# An antibody Fv against a PadR-like regulator from Gimesia

The starting design was an antibody Fv whose VH and VL loops lay across strands, helices and a connecting loop of a PadR-like family transcriptional regulator from Gimesia. All structures and binding effects described here are computed predictions and may be mistaken.

Target sequence: MLPNLTHLQFFVLSVLLDGQKSGREVRDLLATKHGQKKTLAAFYQLMSRLEESGMVKGWYESKHVEGVTIKERRYEILGSGIKAVEVQESFYSNVSSELNFGGAT

Starting design: VH: EVQLQQSGPELVKPGASVKVSCKASGYTFTKHYMYWVKQNHGESLEWIAYIKPAEGDAFYNQKFQGKATVTLDKSSSTAFMHLNSLTSEDSAVYYCARGKLALDFWGQGTLVTVSA VL: QAVVTQESALTTSPGETVTLTCRSSTGAITELHNVNWVQEKPDHLFSGLIGVTSYRAPGVPARFSGSLTGDKAVLTITGAQTEDEAIYFCALRYNSDIVFGGGTKLTVL

Numbering is sequential along each chain. Binder residues are marked VH or VL, and unmarked residues belong to the target.

VH Y33 hydrogen-bonded to Q20 and R74. In CDR-H2, VH D57 formed a salt bridge with K63 and VH F59 lay against E61, while VH K52 sat near R74 and VH E55 near E25, each facing its own charge. From CDR-H3, VH K100 paired with D18 and VH L101 rested on L17.

On the other side, VL E31 hydrogen-bonded to the backbone of G79, VL L32 met K57, and both VL N34 and VL R93 engaged E76. VL V52 covered L78 and I82, with VL Y55 also against I82.

## CDR-H2 and its charged surroundings

The first step, VH F59->H, gave what was expected to be a much weaker binder than the start. The phenylalanine had rested against E61 on a target strand, and with histidine the Fv could not be placed reliably. A smaller, more polar ring may cover that surface less well.

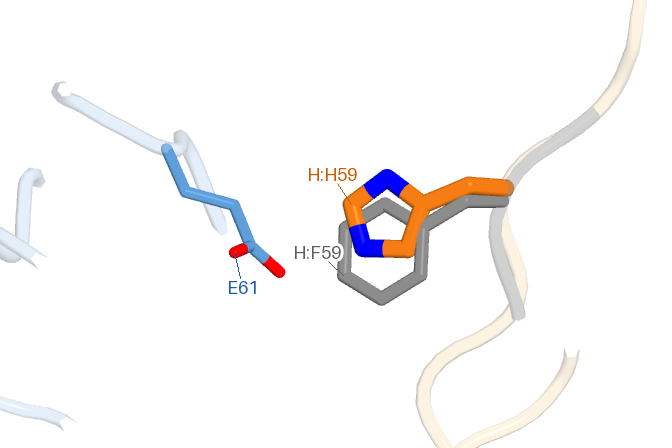
VH F59->H overlaid on the earlier pose beside E61, with the old side chain gray, the new one orange and target residues blue. Each close-up shows one of several predicted models, with close polar atoms joined by dashes; a bond that most other predictions lack is treated as absent in the text.

With VH F59->S, the expectation was again far weaker binding. Serine removed the ring altogether, and no dependable pose emerged. Both results suggested that a broad nonpolar face against E61 helped seat the loop.

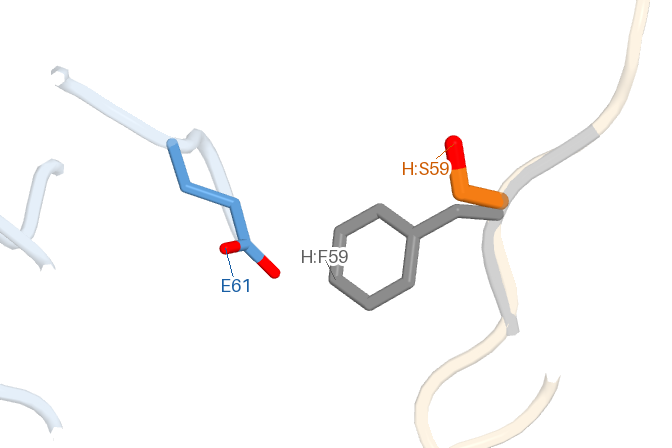
VH F59->S overlaid on the earlier pose near target E61.

VH K52->T was expected to be a stronger binder and became the running best. The lysine had held a positive charge close to R74, whereas the short, neutral threonine only grazed that arginine. VH Y50 also came to rest against Q20. Relief of charge repulsion was the likeliest explanation.

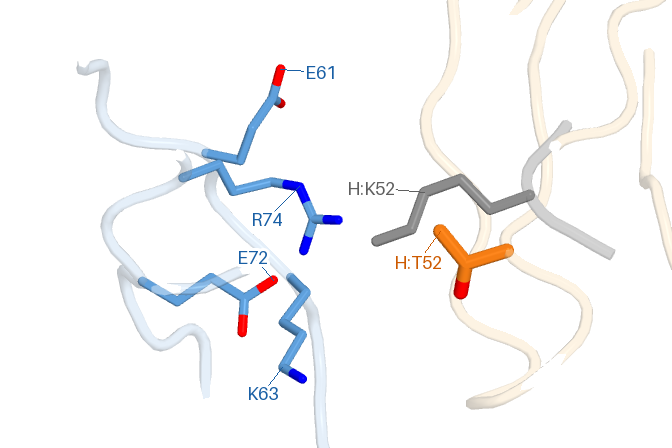
VH K52->T with target E61, K63, E72 and R74.

On that threonine background, VH E55->L was expected to bind much more weakly. The glutamate had pressed against E25 on a target helix, so removing its charge might have seemed helpful, yet the leucine variant had no trustworthy pose. The old contacts did not explain the loss.

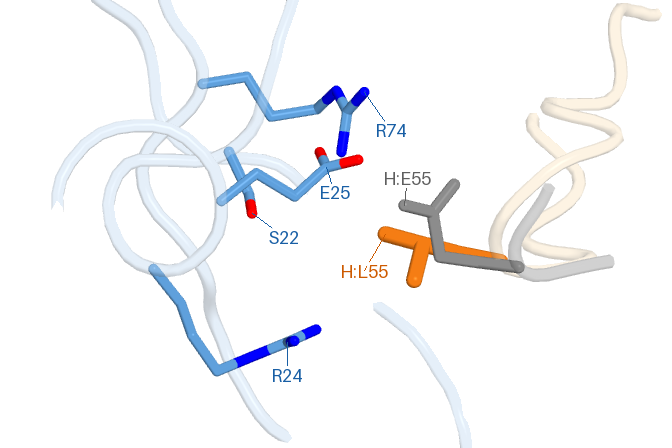
VH E55->L overlaid on the earlier pose among target S22, R24, E25 and R74.

A far weaker binder was also expected from VH E55->G. Glycine took away both the charge and the side chain that had touched E25, and the placement was again uncertain. Perhaps the carboxylate served the wider neighborhood, which included the basic R24 and R74.

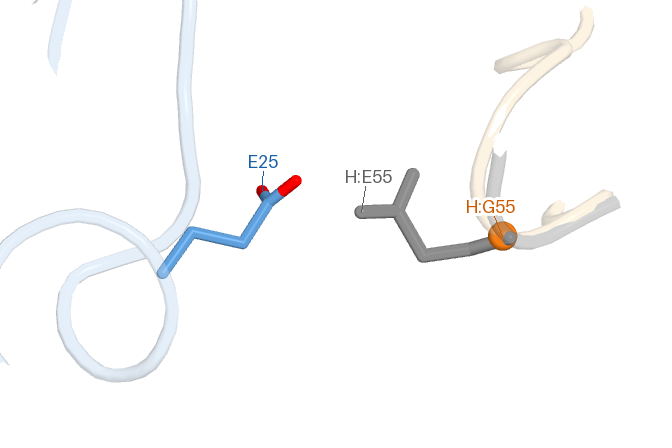
VH E55->G overlaid on the earlier pose beside target E25.

## CDR-H1 and the VL loops

VL S96->R, in CDR-L3, was expected to weaken binding sharply. The serine had just brushed W59 and E61. Arginine could in principle pair with E61, but no convincing complex formed, possibly because the site suited only a small residue.

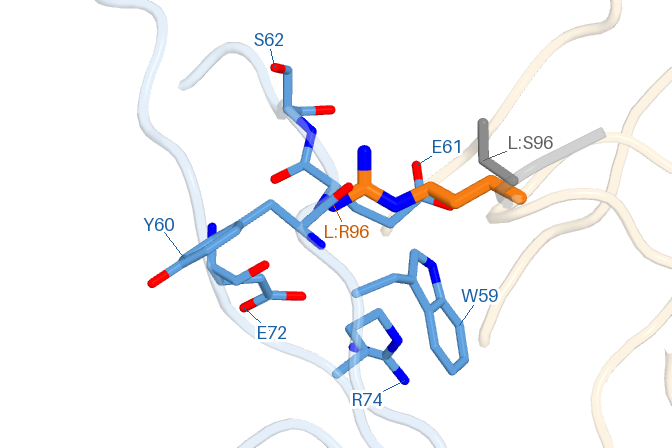
VL S96->R overlaid on the earlier pose near target W59, E61, E72 and R74.

The next step, VH Y35->D in CDR-H1, left a design expected to be a much weaker binder, without a reliable pose. The tyrosine had made no consistent target contact, so no lost interaction accounted for this. An aromatic residue here often supports the neighboring loops, a role that a small acid would fill poorly.

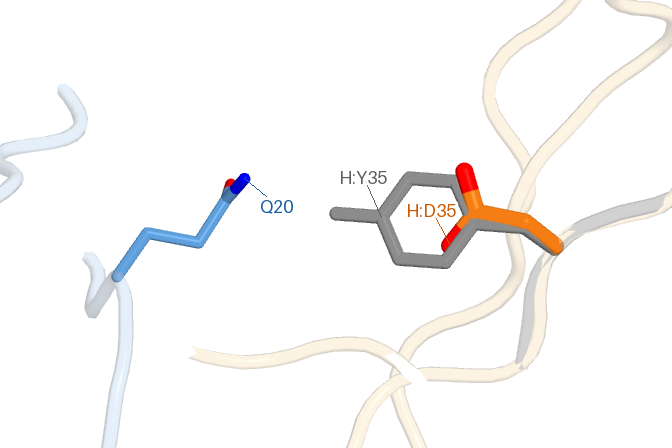
VH Y35->D overlaid on the earlier pose near target Q20.

For VL E31->I, predicted binding fell far below the running best. By then this CDR-L1 glutamate only skimmed L78 and G79, and the isoleucine variant could not be positioned with confidence. Such light contact offered little explanation, though a greasy, branched residue may have suited an exposed loop badly.

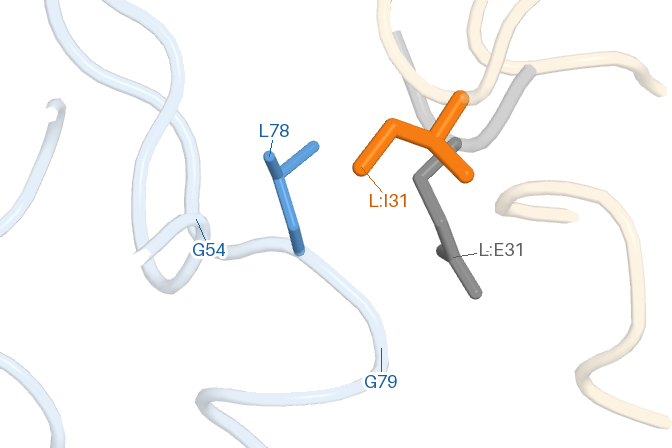
VL E31->I with target G54, L78 and G79.

VL S96->Y was expected to be a weaker binder. The tyrosine settled against E61, which serine had scarcely reached, but the added contact brought no benefit. Together with the arginine result, this suggested that bulk was unwelcome here.

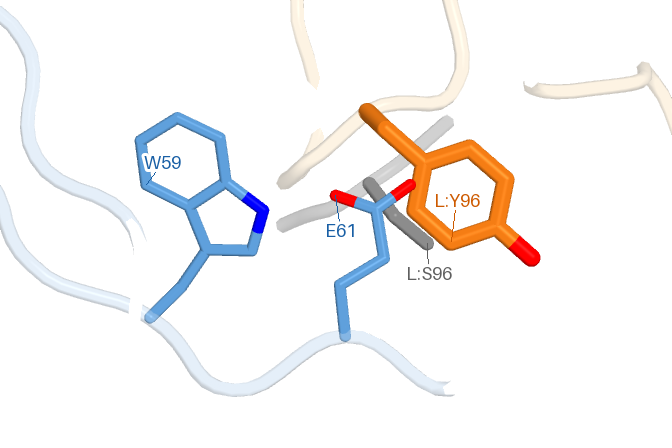
VL S96->Y with target W59 and E61.

Much weaker binding was expected after VL R93->N. The arginine had formed a salt bridge from CDR-L3 to E76 on a target strand. Asparagine is shorter and uncharged, and the pose became uncertain, consistent with that pair anchoring VL.

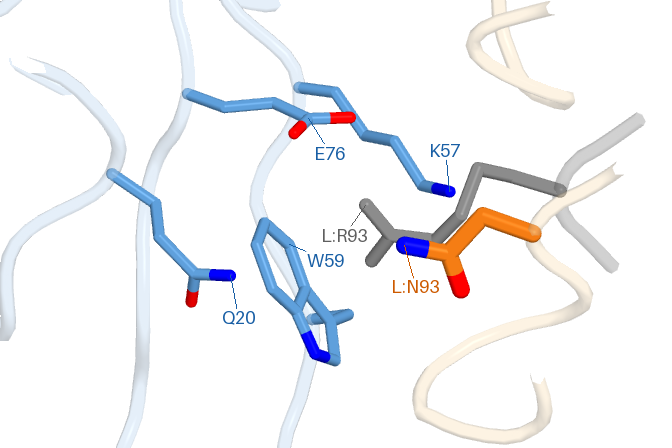
VL R93->N with target Q20, K57, W59 and E76.

## CDR-H2 and CDR-L1 along the strands

VH E55->H was expected to be a far weaker binder than the running best, which still carried only VH K52->T. Histidine offered a polar group where glutamate had touched E25, but gave no dependable pose. Since leucine and glycine had fared similarly, the acid itself seemed to matter.

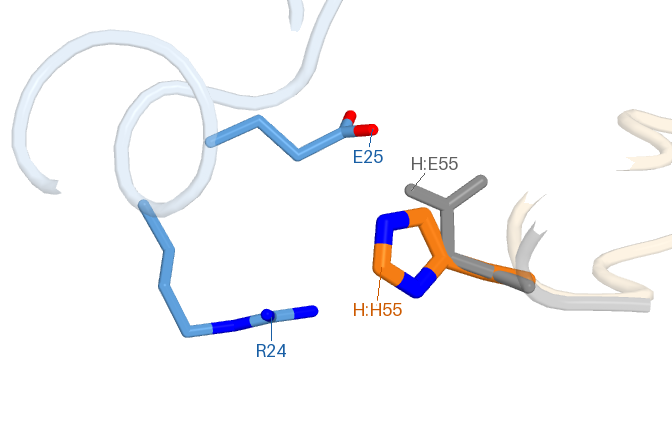
VH E55->H overlaid on the earlier pose beside target R24 and E25.

VH D57->N yielded a design expected to bind more weakly. The aspartate had paired with K63 while lying near the acidic E72. Asparagine hydrogen-bonded to K63 and E25 instead; elsewhere, VH Y33 reached G19 and VH E55 paired with K21. These gains apparently did not make up for the salt bridge to K63.

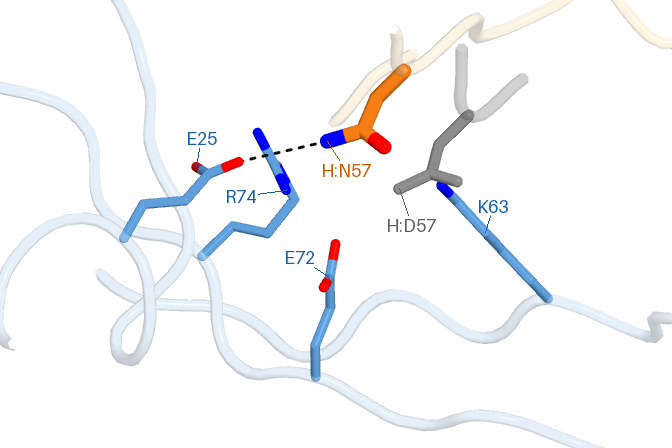
VH D57->N with target E25, K63, E72 and R74.

VH F59->S, now combined with VH T52, was expected to be a weaker binder than the running best. The ring had covered E61 and R74, while serine made a hydrogen bond to E61. VH Y50 also bonded to E61, and VH E55 gained a hydrogen bond to S22 and a salt bridge to R74, but VH K31 lost its pairing with D18. The new polar contacts seemed a poor exchange for aromatic packing.

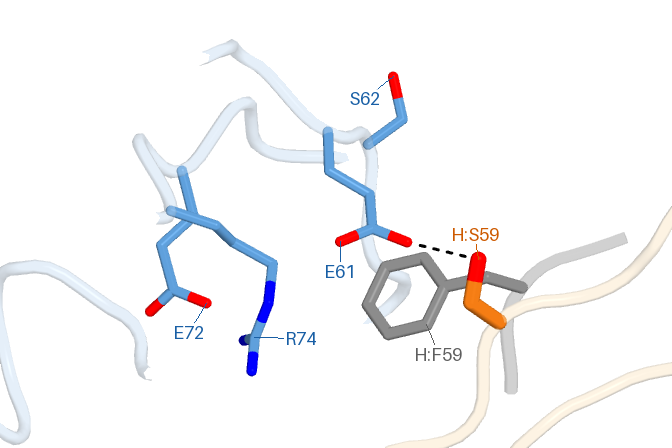
VH F59->S with target E61, S62, E72 and R74.

A stronger binder was expected from VL L32->E, which joined VH K52->T in the running best. Like the leucine, the glutamate lay against K57 and hydrogen-bonded to it through the binder's backbone. VL N95 gained a hydrogen bond to the same lysine. An acid plausibly complemented this positive spot, although no direct salt bridge appeared.

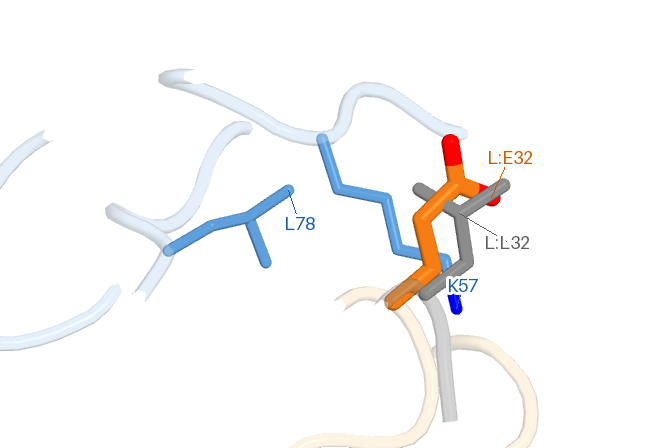
VL L32->E with target K57 and L78.

Repeating VH E55->L on this new background again gave an expected binder far weaker than the running best. This time the leucine could be placed, and it leaned on E25 as the glutamate had. Keeping that packing while removing the like charge was not enough, which again pointed to a role for the carboxylate.

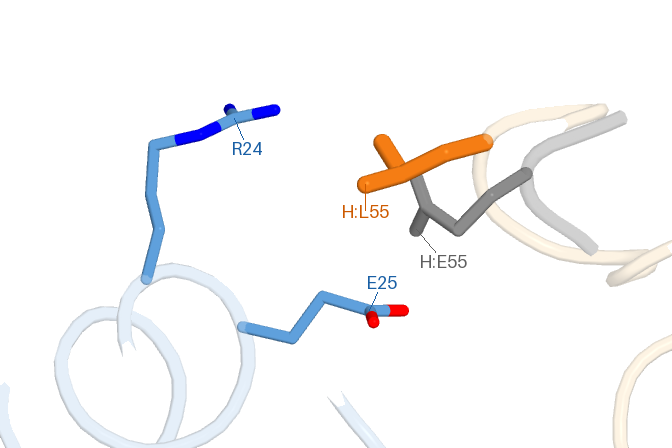
VH E55->L with target R24 and E25.

VH D57->T was expected to reduce binding. The salt bridge to K63 disappeared, and threonine found no lasting target contact. As with asparagine, losing the attraction to K63 seemed to cost more than was saved by removing the charge near E72.

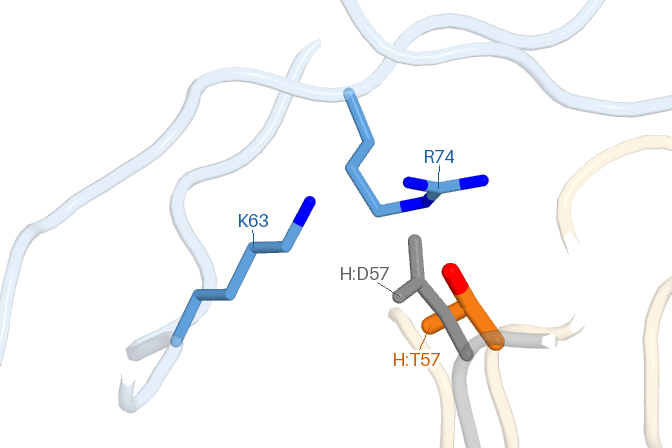
VH D57->T with target K63 and R74.

## The Q20 loop and the I82 helix

With VH Y33->V, the design was expected to be a stronger binder, and it became the running best. Tyrosine had lain on Q20 and hydrogen-bonded to its backbone; valine kept only the packing. The backbone of VH K31 now bonded to K21, and VH H32 settled against D18 and bonded to its backbone. In exchange, the VH K31 salt bridge to D18, the VH Y50 hydrogen bond to Q20 and the VH E55 packing on E25 were lost. The smaller side chain may have let CDR-H1 fit the target loop more closely.

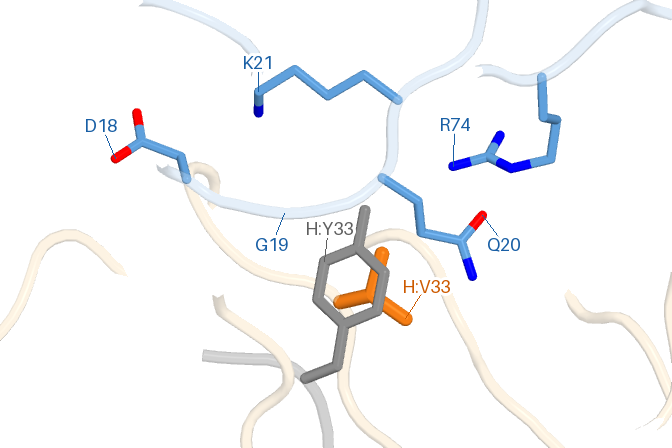
VH Y33->V with target D18, G19, Q20, K21 and R74.

VL Y55->F was expected to bind about equally well and was not carried forward. The CDR-L2 tyrosine had rested on I82, while phenylalanine made only glancing contact with I82 and E86. The hydroxyl appeared to contribute little.

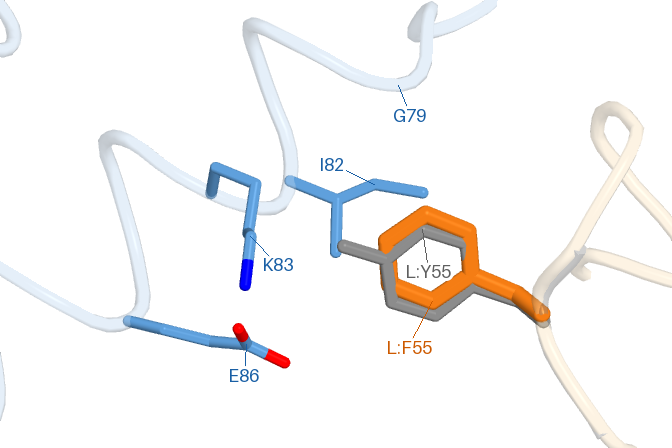
VL Y55->F with target G79, I82, K83 and E86.

## The assembled interface

The best design overall carried VH Y33->V + VH K52->T + VL L32->E. It was expected to be a much stronger binder than the start, and its interface was modelled with confidence.

Final design: VH: EVQLQQSGPELVKPGASVKVSCKASGYTFTKHVMYWVKQNHGESLEWIAYITPAEGDAFYNQKFQGKATVTLDKSSSTAFMHLNSLTSEDSAVYYCARGKLALDFWGQGTLVTVSA VL: QAVVTQESALTTSPGETVTLTCRSSTGAITEEHNVNWVQEKPDHLFSGLIGVTSYRAPGVPARFSGSLTGDKAVLTITGAQTEDEAIYFCALRYNSDIVFGGGTKLTVL

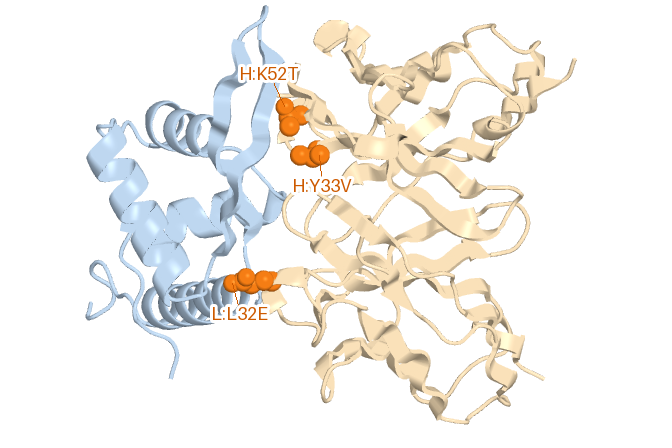
The final complex, with the target pale blue, the binder pale orange and side chains that differ from the start as orange spheres.

In this model, VH E55 formed salt bridges with R24 and R74 and hydrogen-bonded to S22, while VH D57 paired with R24 and K63. VH Y35 now hydrogen-bonded to Q20. These contacts offered a possible reason why those binder residues had been hard to replace.

## What this target wants from a binder

The predictions favored an acidic CDR-H2 facing R24, K63 and R74, with glutamate at VH 55 and aspartate at VH 57 despite the nearby E25 and E72. They preferred neutral threonine to lysine at VH 52, and phenylalanine at VH 59 to cover E61. Against the Q20 loop, they favored compact valine at VH 33 with tyrosine retained at VH 35.

In VL, they favored arginine at 93 for E76, glutamate at 32 beside K57, glutamate retained at 31 and a small residue at 96. VH L101, VL V52 and an aromatic ring at VL 55 covered the nonpolar L17, L78 and I82, though of these binder positions only VL 55 was varied.

The predictions argued against neutralizing the CDR-H2 acids, placing a positive charge beside R74, enlarging VL 96, or trading the VH 59 ring for hydrogen bonds.